The nanobody in this notebook covers a patch of its target built from helix faces and the loops beside them. The patch has a greasy middle, and charged and polar residues lie around it. The target is Clp protease from Actinomadura, and the sequence used may be only one domain of it. None of the binders described here has been made or tested: structures and binding effects alike are computed.

Target sequence: MGRTYVDSVLVRAAEEARGRGARLTEAEHLLLALAAEAEGDAPDLLSPAGLDRRAVERALAREFEDGLAAAGVSVADRELLEPRGSARNPSDMGESGRRVLEVAMTLARKRDLGPAHILLGLLELKVGTVPRAFALAGVDVDDLKARTLAVLDERGKTD

Starting nanobody: QVQLVESGGGLVQAGGSLRLSCAASGRTFSSYNIAWFRQAPGKEREFVAAVYSDGDTIYADSVKGRFTISRDNAKNTVFLQMNSLKPEDTAVYYCAATTDPLFVRFQNFWDYWGQGTQVTVSS

Predicted complex (target, then binder):
């Protein structure tokens, strides 16, 4: 049963990567896919943290701008050089995406991987785009992690 | 280890059909999940379809309703029936195998690969 959800979220993450012109599906695309879910554990966990889809997009845009500014590229130039979407979904998972999914898989006992497992994998990242985006969005990562663990604990008790 | 050999490719007119085979040798075939990927010239390899060891199947949206994946564990073979072929289906088709496939749509999670078979769909 978890195969249907896992397949769905990976397709949506690849679509997010495609729409942004990315060559690889990465952790931020998994985050965007979760933030776009209409119901279930992902919005229940993310919404109180202020992480609806638009908030995630803004945080990622700010993180990208900060990276370009550190390299000496102006904001106006970035707008002119923004990548366009591509015709096909990326067929490779990048390093950050692999790391998230490996953590989620370890937590899920291989059957019931769901959005809370993926979110915990995202929250466990120490470096990179997603941790910086969380910081820019003002997310209390420790609180969100604790709430996510509580959801996973409750699901482990359900028959 | 498992070795995979694809066959059944060829030239076909648009609207036609082909059936690809992926023959496996080596250790227990029935414990492997098997997928087809394809790569058109100048493009990245992309997922087509997979069949899990328990028989469940999964398809890329671009091929749903036209392609059918199936397995015959007695013959250690997986088939891809391709109907209603379009010029955009032209590619080298690869089969791949792994025992632990939560993330089947991404090529970098597959352990074993065949050499590929060419499918050409003329307009």
């Amino acid at each position: 049963m978890g195969r249907t959800y896992v397949d769905s979220v990976l397709v949506r993450a690849a679509e997010e990567a495609r729409g942004r012109g990315a060559r690889l599906t990465e952790a931020e695309h998994l985050l965007l896919a979760l933030a776009a879910e209409a119901e279930g554990d992902a919005p229940d966990l993310l919404s109180p943290a202020g992480l609806d889809r638009r908030a995630v997009e803004r945080a990622l845009a700010r993180e990208f701008e900060d990276g370009l500014a550190a390299a000496g590229v102006s904001v106006a130039d970035r707008e002119l050089l923004e990548p366009r979407g591509s015709a096909r979904n990326p067929s490779d998972m990048g390093e950050s995406g692999r790391r998230v999914l490996e953590v989620a898989m370890t937590l899920a006992r291989k059957r019931d991987l769901g959005p809370a497992h993926i979110l915990l994998g995202l929250l466990e990242l120490k470096v990179g785009t997603v941790p910086r985006a969380f910081a820019l969005a003002g997310v209390d990562v420790d609180d969100l992690k604790a709430r996510t663990l509580a959801v996973l604990d409750e699901r482990g008790k359900t028959d | 280890q498992v070795q995979l050999v694809e066959s059944g490719g060829g030239l076909v007119q648009a609207g036609g059909s082909l059936r690809l085979s992926c023959a496996a040798s080596g250790r227990t075939f029935s414990s492997y999940n098997i997928a087809w990927f394809r790569q058109a010239p100048g493009k990245e390899r992309e997922f087509v379809a997979a069949v899990y060891s328990d028989g469940d199947t999964i398809y890329a949206d671009s091929v749903k309703g036209r392609f059918t994946i199936s397995r015959d564990n007695a013959k250690n073979t997986v088939f891809l029936q391709m109907n209603s072929l379009k010029p955009e289906d032209t590619a080298v088709y690869y089969c791949a195998a792994t025992t632990d496939p939560l993330f089947v749509r991404f090529q970098n999670f597959w352990d074993y690969w065949g050499q590929g078979t060419q499918v050409t769909v003329s307009s």

On the target, Val6, Leu10, Leu101 and Met105 give the helices a hydrophobic face, with Arg3 and Asp7 close by. The loops add Arg88, Ser91, Asp92 and Met93. The binder meets the greasy part mostly with CDR3, where Phe103 and Phe106 do much of the packing. Its CDR2 places Asp54 and Asp56 in salt bridges with target Arg3, and framework Glu46 pairs with target Arg88. Each round below edits the current baseline, which changes only when a variant is predicted to bind better.

Round 1 makes Asp54Gln + Leu102Phe. Asp54, in CDR2, forms a salt bridge with target Arg3, while Leu102, in CDR3, packs against target Met105. Predicted binding is far weaker, and the baseline stays. The model gives no dependable placement for this variant, so its new contacts can't be read. Glutamine has no charge to offer Arg3, which may contribute, but the larger Phe102 is there too and the two effects can't be separated.

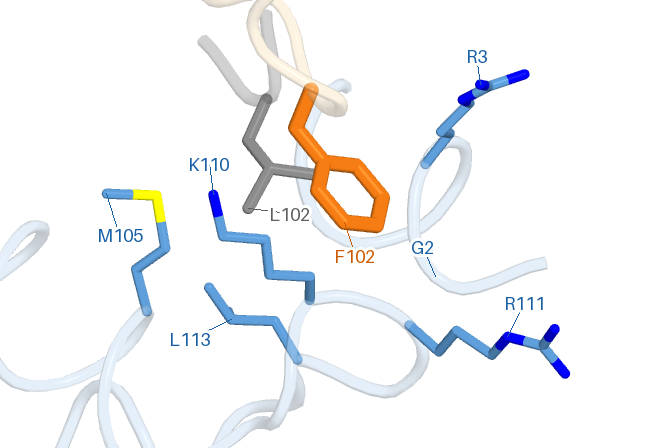
Leu102Phe laid onto the earlier design's pose, near target Met105 and Leu113, with the old side chain gray, the new one orange and the target's residues blue. The close-ups each come from a single predicted structure, whose polar contacts are dashed; the text counts only contacts that most of the models share.

Round 2 makes Phe103Leu + Gln107Arg, both in CDR3. Phe103 packs against target Val6, Leu10, Leu101, Met105 and Leu113. Gln107 hydrogen-bonds with Ser91 and Asp92, partly backbone to backbone with Ser91. Predicted binding is stronger, and both edits carry forward. Leu103 keeps only Leu10 and Leu101, but Arg107 holds the backbone pairing with Ser91 and adds a salt bridge with Asp92. That new charge pairing probably helps, though the round doesn't isolate it.

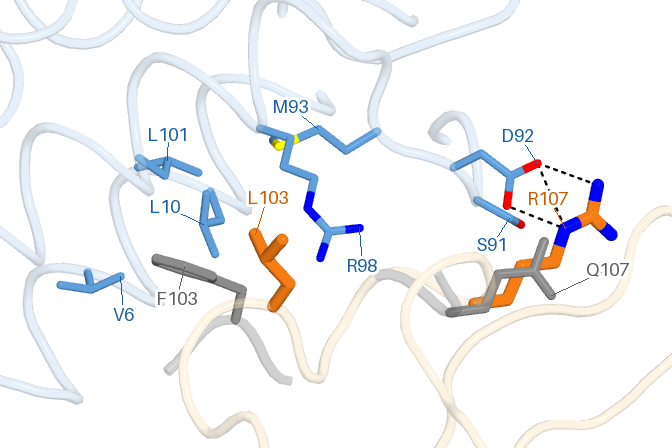
Phe103Leu and Gln107Arg, with target Leu10, Leu101, Ser91 and Asp92 among the residues drawn.

Round 3 makes Tyr52Trp + Asp54Ile + Arg107His. Tyr52 packs on target Arg3 and Asp54 pairs with the same arginine, while Arg107 makes its salt bridge with Asp92. The result is a much weaker predicted binder, and the baseline is kept. No reliable pose comes back to show what the new side chains do. Isoleucine certainly can't replace the charge of Asp54 beside Arg3, a plausible part of the loss, but three edits arrive together and none can be singled out.

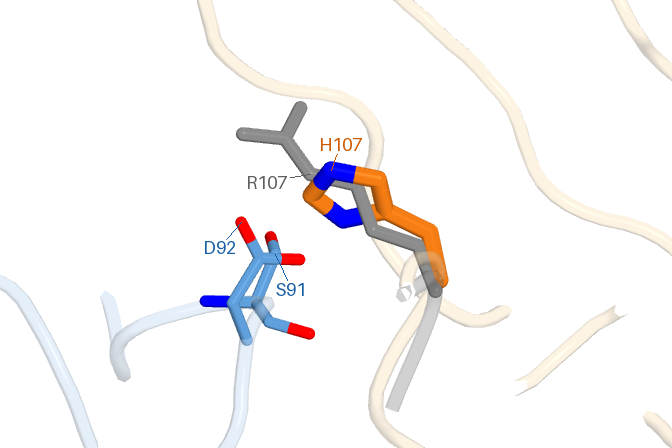
Arg107His laid onto the earlier design's pose, beside target Ser91 and Asp92.

Round 4 makes Ile58Lys + Leu103Phe + Phe106Tyr. In this baseline Ile58 only grazes target Asp7, Leu103 packs on Leu10 and Leu101, and Phe106 lies against Leu10, Thr25, Asp92 and Met93. Predicted binding is far weaker, so none of the three is kept. The variant's position on the target is too uncertain to list contacts. One possible factor is the hydroxyl that tyrosine brings to a partly greasy site, but the combination hides which edit matters.

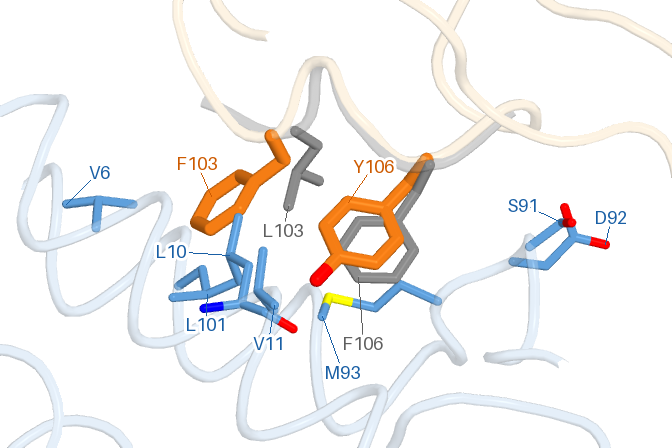
Leu103Phe and Phe106Tyr laid onto the earlier design's pose, around target Leu10, Leu101, Asp92 and Met93.

Round 5 makes a single edit, Asp100Asn, in CDR3. Asp100 has no steady contact with the target. Predicted binding is essentially unchanged, and the baseline stays as it is. Asn100 has no steady contact either, so losing a negative charge here seems to matter little.

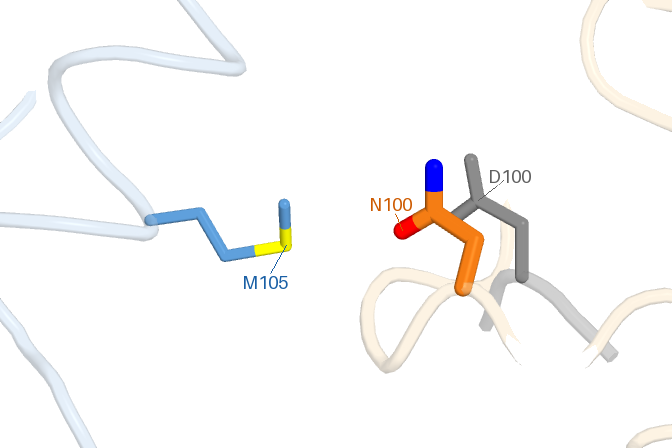
Asp100Asn, with target Met105 drawn.

Round 6 makes Asp100Asn + Leu103Phe + Trp110Phe. Leu103 packs on target Leu10 and Leu101; neither Asp100 nor Trp110 touches the target steadily. This time predicted binding is stronger, and all three edits join the baseline. Phe103 now reaches Val6, Leu10, Leu101 and Met105, and Asn100 just grazes Met105. Elsewhere Pro101 packs on Met105, and the backbone of Asn108 hydrogen-bonds to Arg98. The broad aromatic ring of Phe103 suits this greasy surface and may well help. Asp100Asn alone made no difference in round 5, but Trp110Phe is never tested by itself, so the credit remains shared.

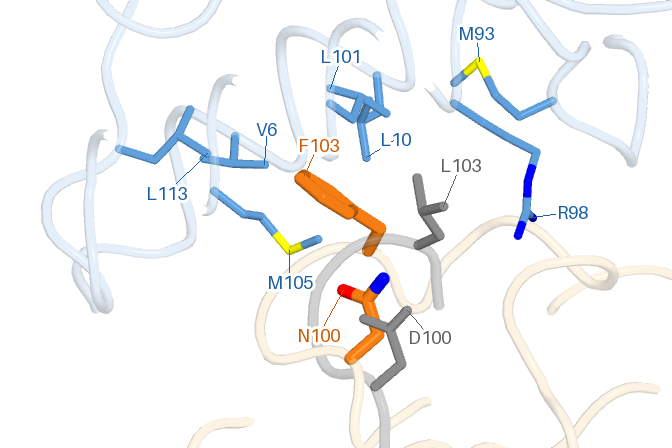
Asp100Asn and Leu103Phe, with target Val6, Leu10, Leu101 and Met105 among the residues drawn.

Round 7 makes Arg105His + Arg107Thr + Asn108Met. Arg105 forms a salt bridge with target Asp7 and packs on Val11. Arg107 pairs with Asp92 and meets Ser91 through its backbone. Asn108 packs on Asp92, while its side chain hydrogen-bonds to the backbone of Met93 and its own backbone to Arg98. Predicted binding is far weaker, and the baseline holds. The model can't settle on a pose. Threonine carries no charge to pair with Asp92, which could account for some of the damage, though the edits at 105 and 108 are equally open to blame.

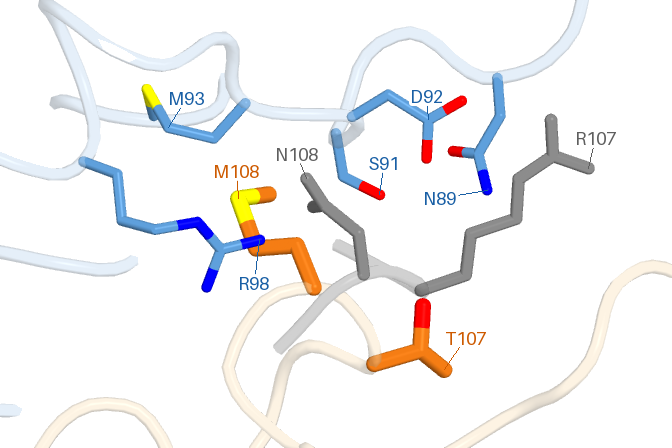
Arg107Thr and Asn108Met, near target Ser91, Asp92, Met93 and Arg98.

Round 8 makes Asn33Thr, in CDR1, at a position with no steady target contact. Predicted binding is weaker, and asparagine stays. Thr33 doesn't touch the target either, but three CDR3 contacts disappear: Pro101 with Met105, Leu102 with Leu113, and Phe106 with Ala14. The edit may act indirectly, by disturbing how CDR3 is held; the contacts alone don't prove it.

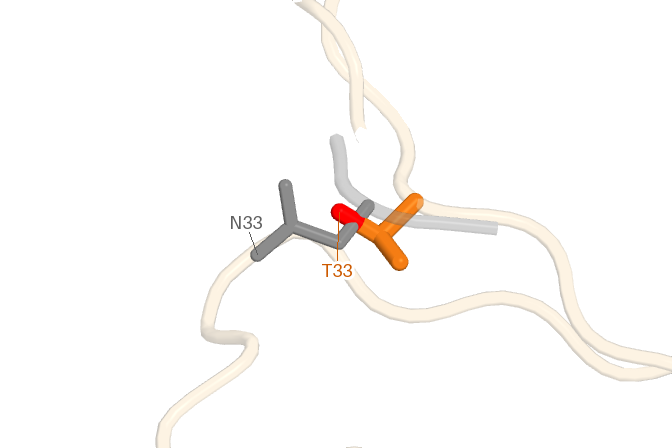
Asn33Thr, with no target residue close enough to be drawn.

Round 9 makes Phe109Ser. Phe109, near the end of CDR3, packs on target Met93 and Arg98. With this one edit, predicted binding becomes far weaker, and the baseline keeps its phenylalanine. No trustworthy pose remains to compare. Serine is small and polar, so it probably can't fill the space of the aromatic ring against Met93 and Arg98.

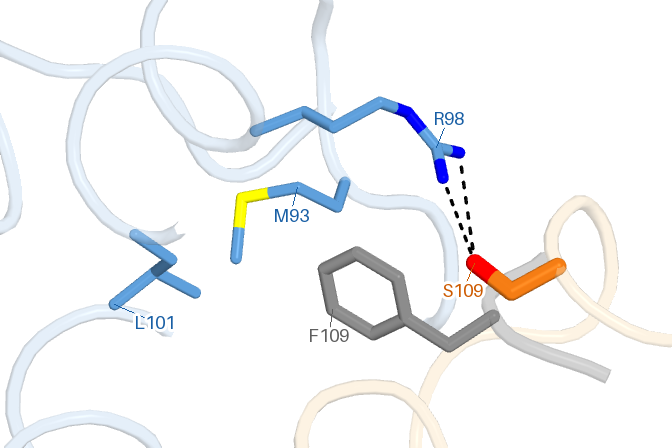
Phe109Ser, with target Met93, Arg98 and Leu101.

Round 10 makes Asn100Ile. Asn100 lightly touches target Met105. Predicted binding comes out about level with the baseline, which is left alone. Ile100 packs more fully on Met105, as a greasy side chain might, but Phe106 no longer packs on Ala14. The small gain and the small loss may roughly cancel.

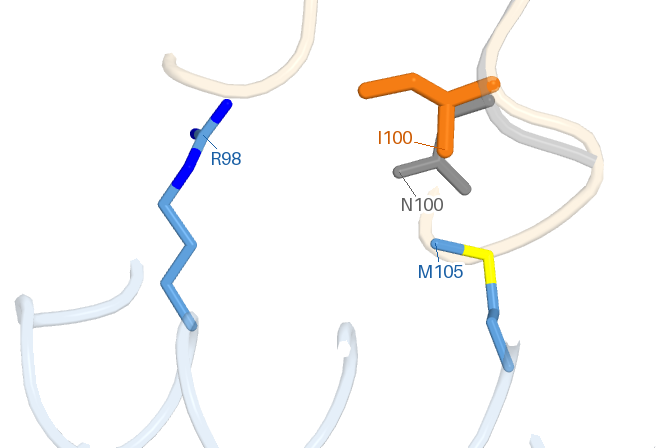
Asn100Ile, beside target Arg98 and Met105.

Round 11 makes Ile34Met, in CDR1. Ile34 has no steady contact with the target. Predicted binding is stronger, and Met34 enters the baseline. The new side chain doesn't reach the target, and Leu102 even loses its packing on Val6. The listed contacts therefore don't explain the gain; a subtle change inside the nanobody is possible, but unproven.

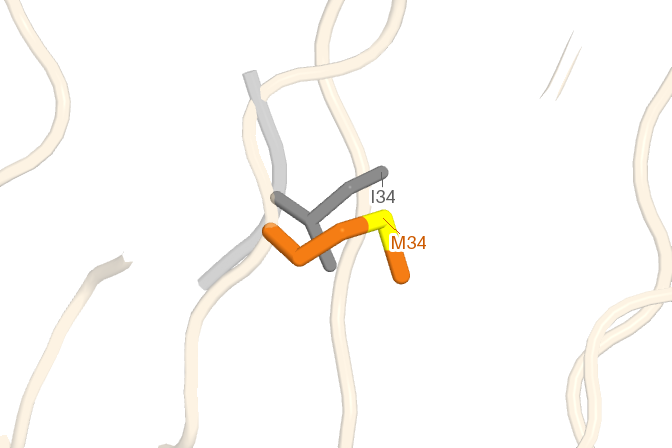
Ile34Met, with no target residue close enough to be drawn.

Round 12 makes Phe106Leu. Phe106 packs on target Leu10, Ala14, Thr25, Asp92 and Met93. Predicted binding is weaker, and phenylalanine remains. Leu106 keeps only Leu10 and Met93. Asp54 gains a salt bridge with Arg111, but Phe103 loses Leu10, Arg107 loses its packing on Ser91, and the backbone of Asn108 loses its hydrogen bond to Asp92. The smaller, non-aromatic side chain likely covers too little of this surface.

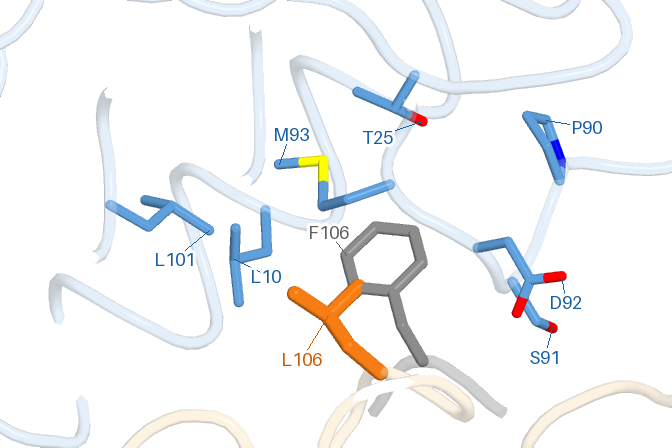
Phe106Leu, with target Leu10, Thr25, Asp92 and Met93 among the residues drawn.

Round 13 makes Asp54Ala + Ile58Ser + Asn108Asp. Asp54 pairs with target Arg3, Ile58 packs on Asp7, and Asn108 bonds with Asp92, Met93 and Arg98 as described in round 7, now with a backbone hydrogen bond to Asp92 as well. Predicted binding is far weaker, and the baseline stands. The binder settles in a different pose: Ala54 has no steady contact, Ser58 hydrogen-bonds to Asp92, and Asp108 packs on Met105. Losing the charge at 54 may loosen the hold on Arg3, but the shifted pose and joint edits prevent a firm assignment.

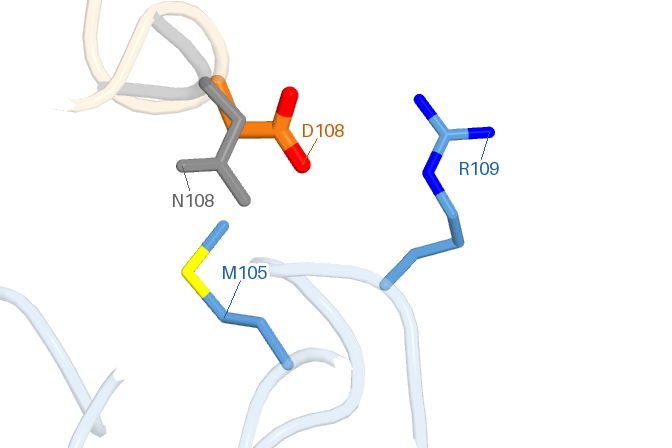
Asn108Asp, with the old binder laid onto the new pose, near target Met105 and Arg109.

Round 14 makes Arg107Pro. Arg107 forms a salt bridge with target Asp92, packs on Asp92 and Ser91, and pairs backbone to backbone with Ser91. Predicted binding is far weaker, and arginine stays. Pro107 merely packs on Asp92. New packing appears from Asn100 to Met105, Leu102 to Val6 and Phe106 to Ser91, while Glu46 loses its salt bridge with Arg88, Leu102 loses Met105 and Phe103 loses Leu10. Proline has no charge and a restricted backbone, which probably explains the missing links to Asp92 and Ser91.

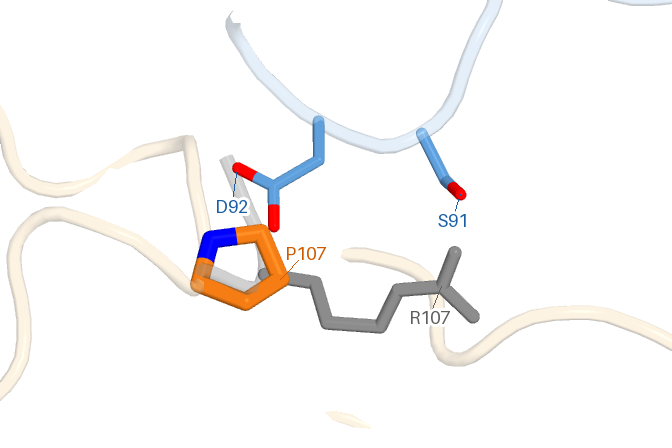
Arg107Pro, beside target Ser91 and Asp92.

Round 15 makes Asp56Glu + Ile58Arg + Phe103Tyr. Asp56 forms a salt bridge with target Arg3, Ile58 packs on Asp7, and Phe103 packs on Val6, Leu10, Leu101 and Met105. Predicted binding is far weaker, and the baseline is unchanged. No pose is firm enough to interpret. Tyrosine's added hydroxyl may sit poorly among those greasy residues, but the CDR2 edits could matter as much.

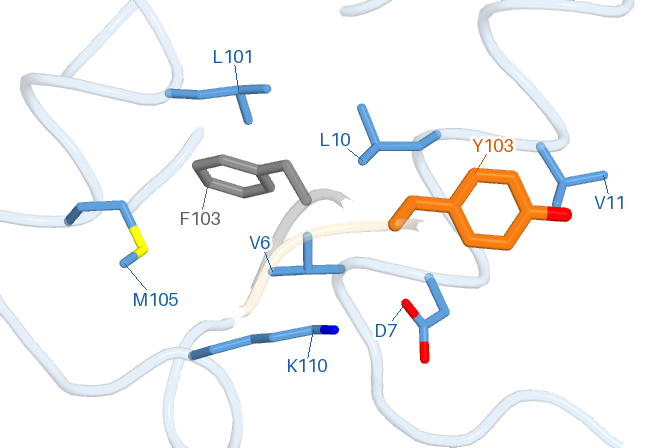
Phe103Tyr, with target Val6, Leu10, Leu101 and Met105 among the residues drawn.

The best design is therefore the round 11 baseline, with predicted binding far stronger than the start. It differs from the starting nanobody by Ile34Met, Asp100Asn, Gln107Arg and Trp110Phe; position 103 has gone to leucine and back to phenylalanine.

Best design: QVQLVESGGGLVQAGGSLRLSCAASGRTFSSYNMAWFRQAPGKEREFVAAVYSDGDTIYADSVKGRFTISRDNAKNTVFLQMNSLKPEDTAVYYCAATTNPLFVRFRNFFDYWGQGTQVTVSS

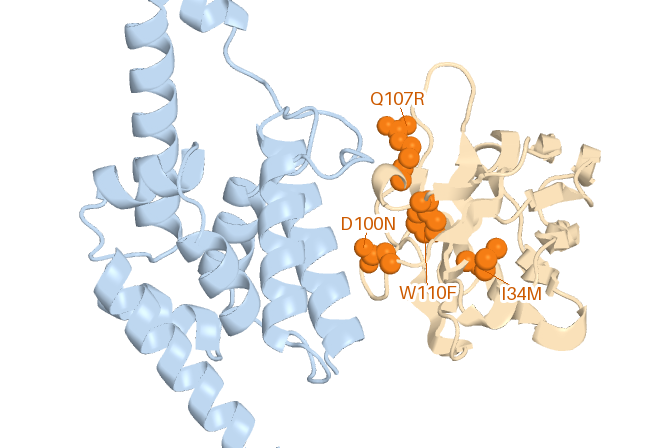
The whole final complex, with the target pale blue, the binder pale orange and the side chains that differ from the start shown as orange spheres.

For this target, the predictions favor a CDR3 that is aromatic where the surface is greasy and charged where it is not. The clearest evidence comes from single edits. Position 106 wants phenylalanine rather than leucine, against Leu10 and Met93, and position 109 wants an aromatic ring rather than a small polar serine, against Met93 and Arg98. Position 107 favors arginine, facing Asp92, and proline there is best avoided. At 103, phenylalanine makes the wider contact with Val6, Leu10, Leu101 and Met105, though leucine also appears in an improved design, and tyrosine was tried only in company.

Other advice is more tentative. Keeping Asp54 and Asp56 near Arg3, Arg105 near Asp7, and Asn108 beside Asp92 and Met93 is sensible, since every variant changing them is predicted far weaker, but always with other edits alongside. The same holds for Tyr52 and the greasy Ile58. Position 100 tolerates aspartate, asparagine or isoleucine with little change. Finally, residues away from the interface deserve care: Asn33 is better kept and Met34 is favored, though neither touches the target.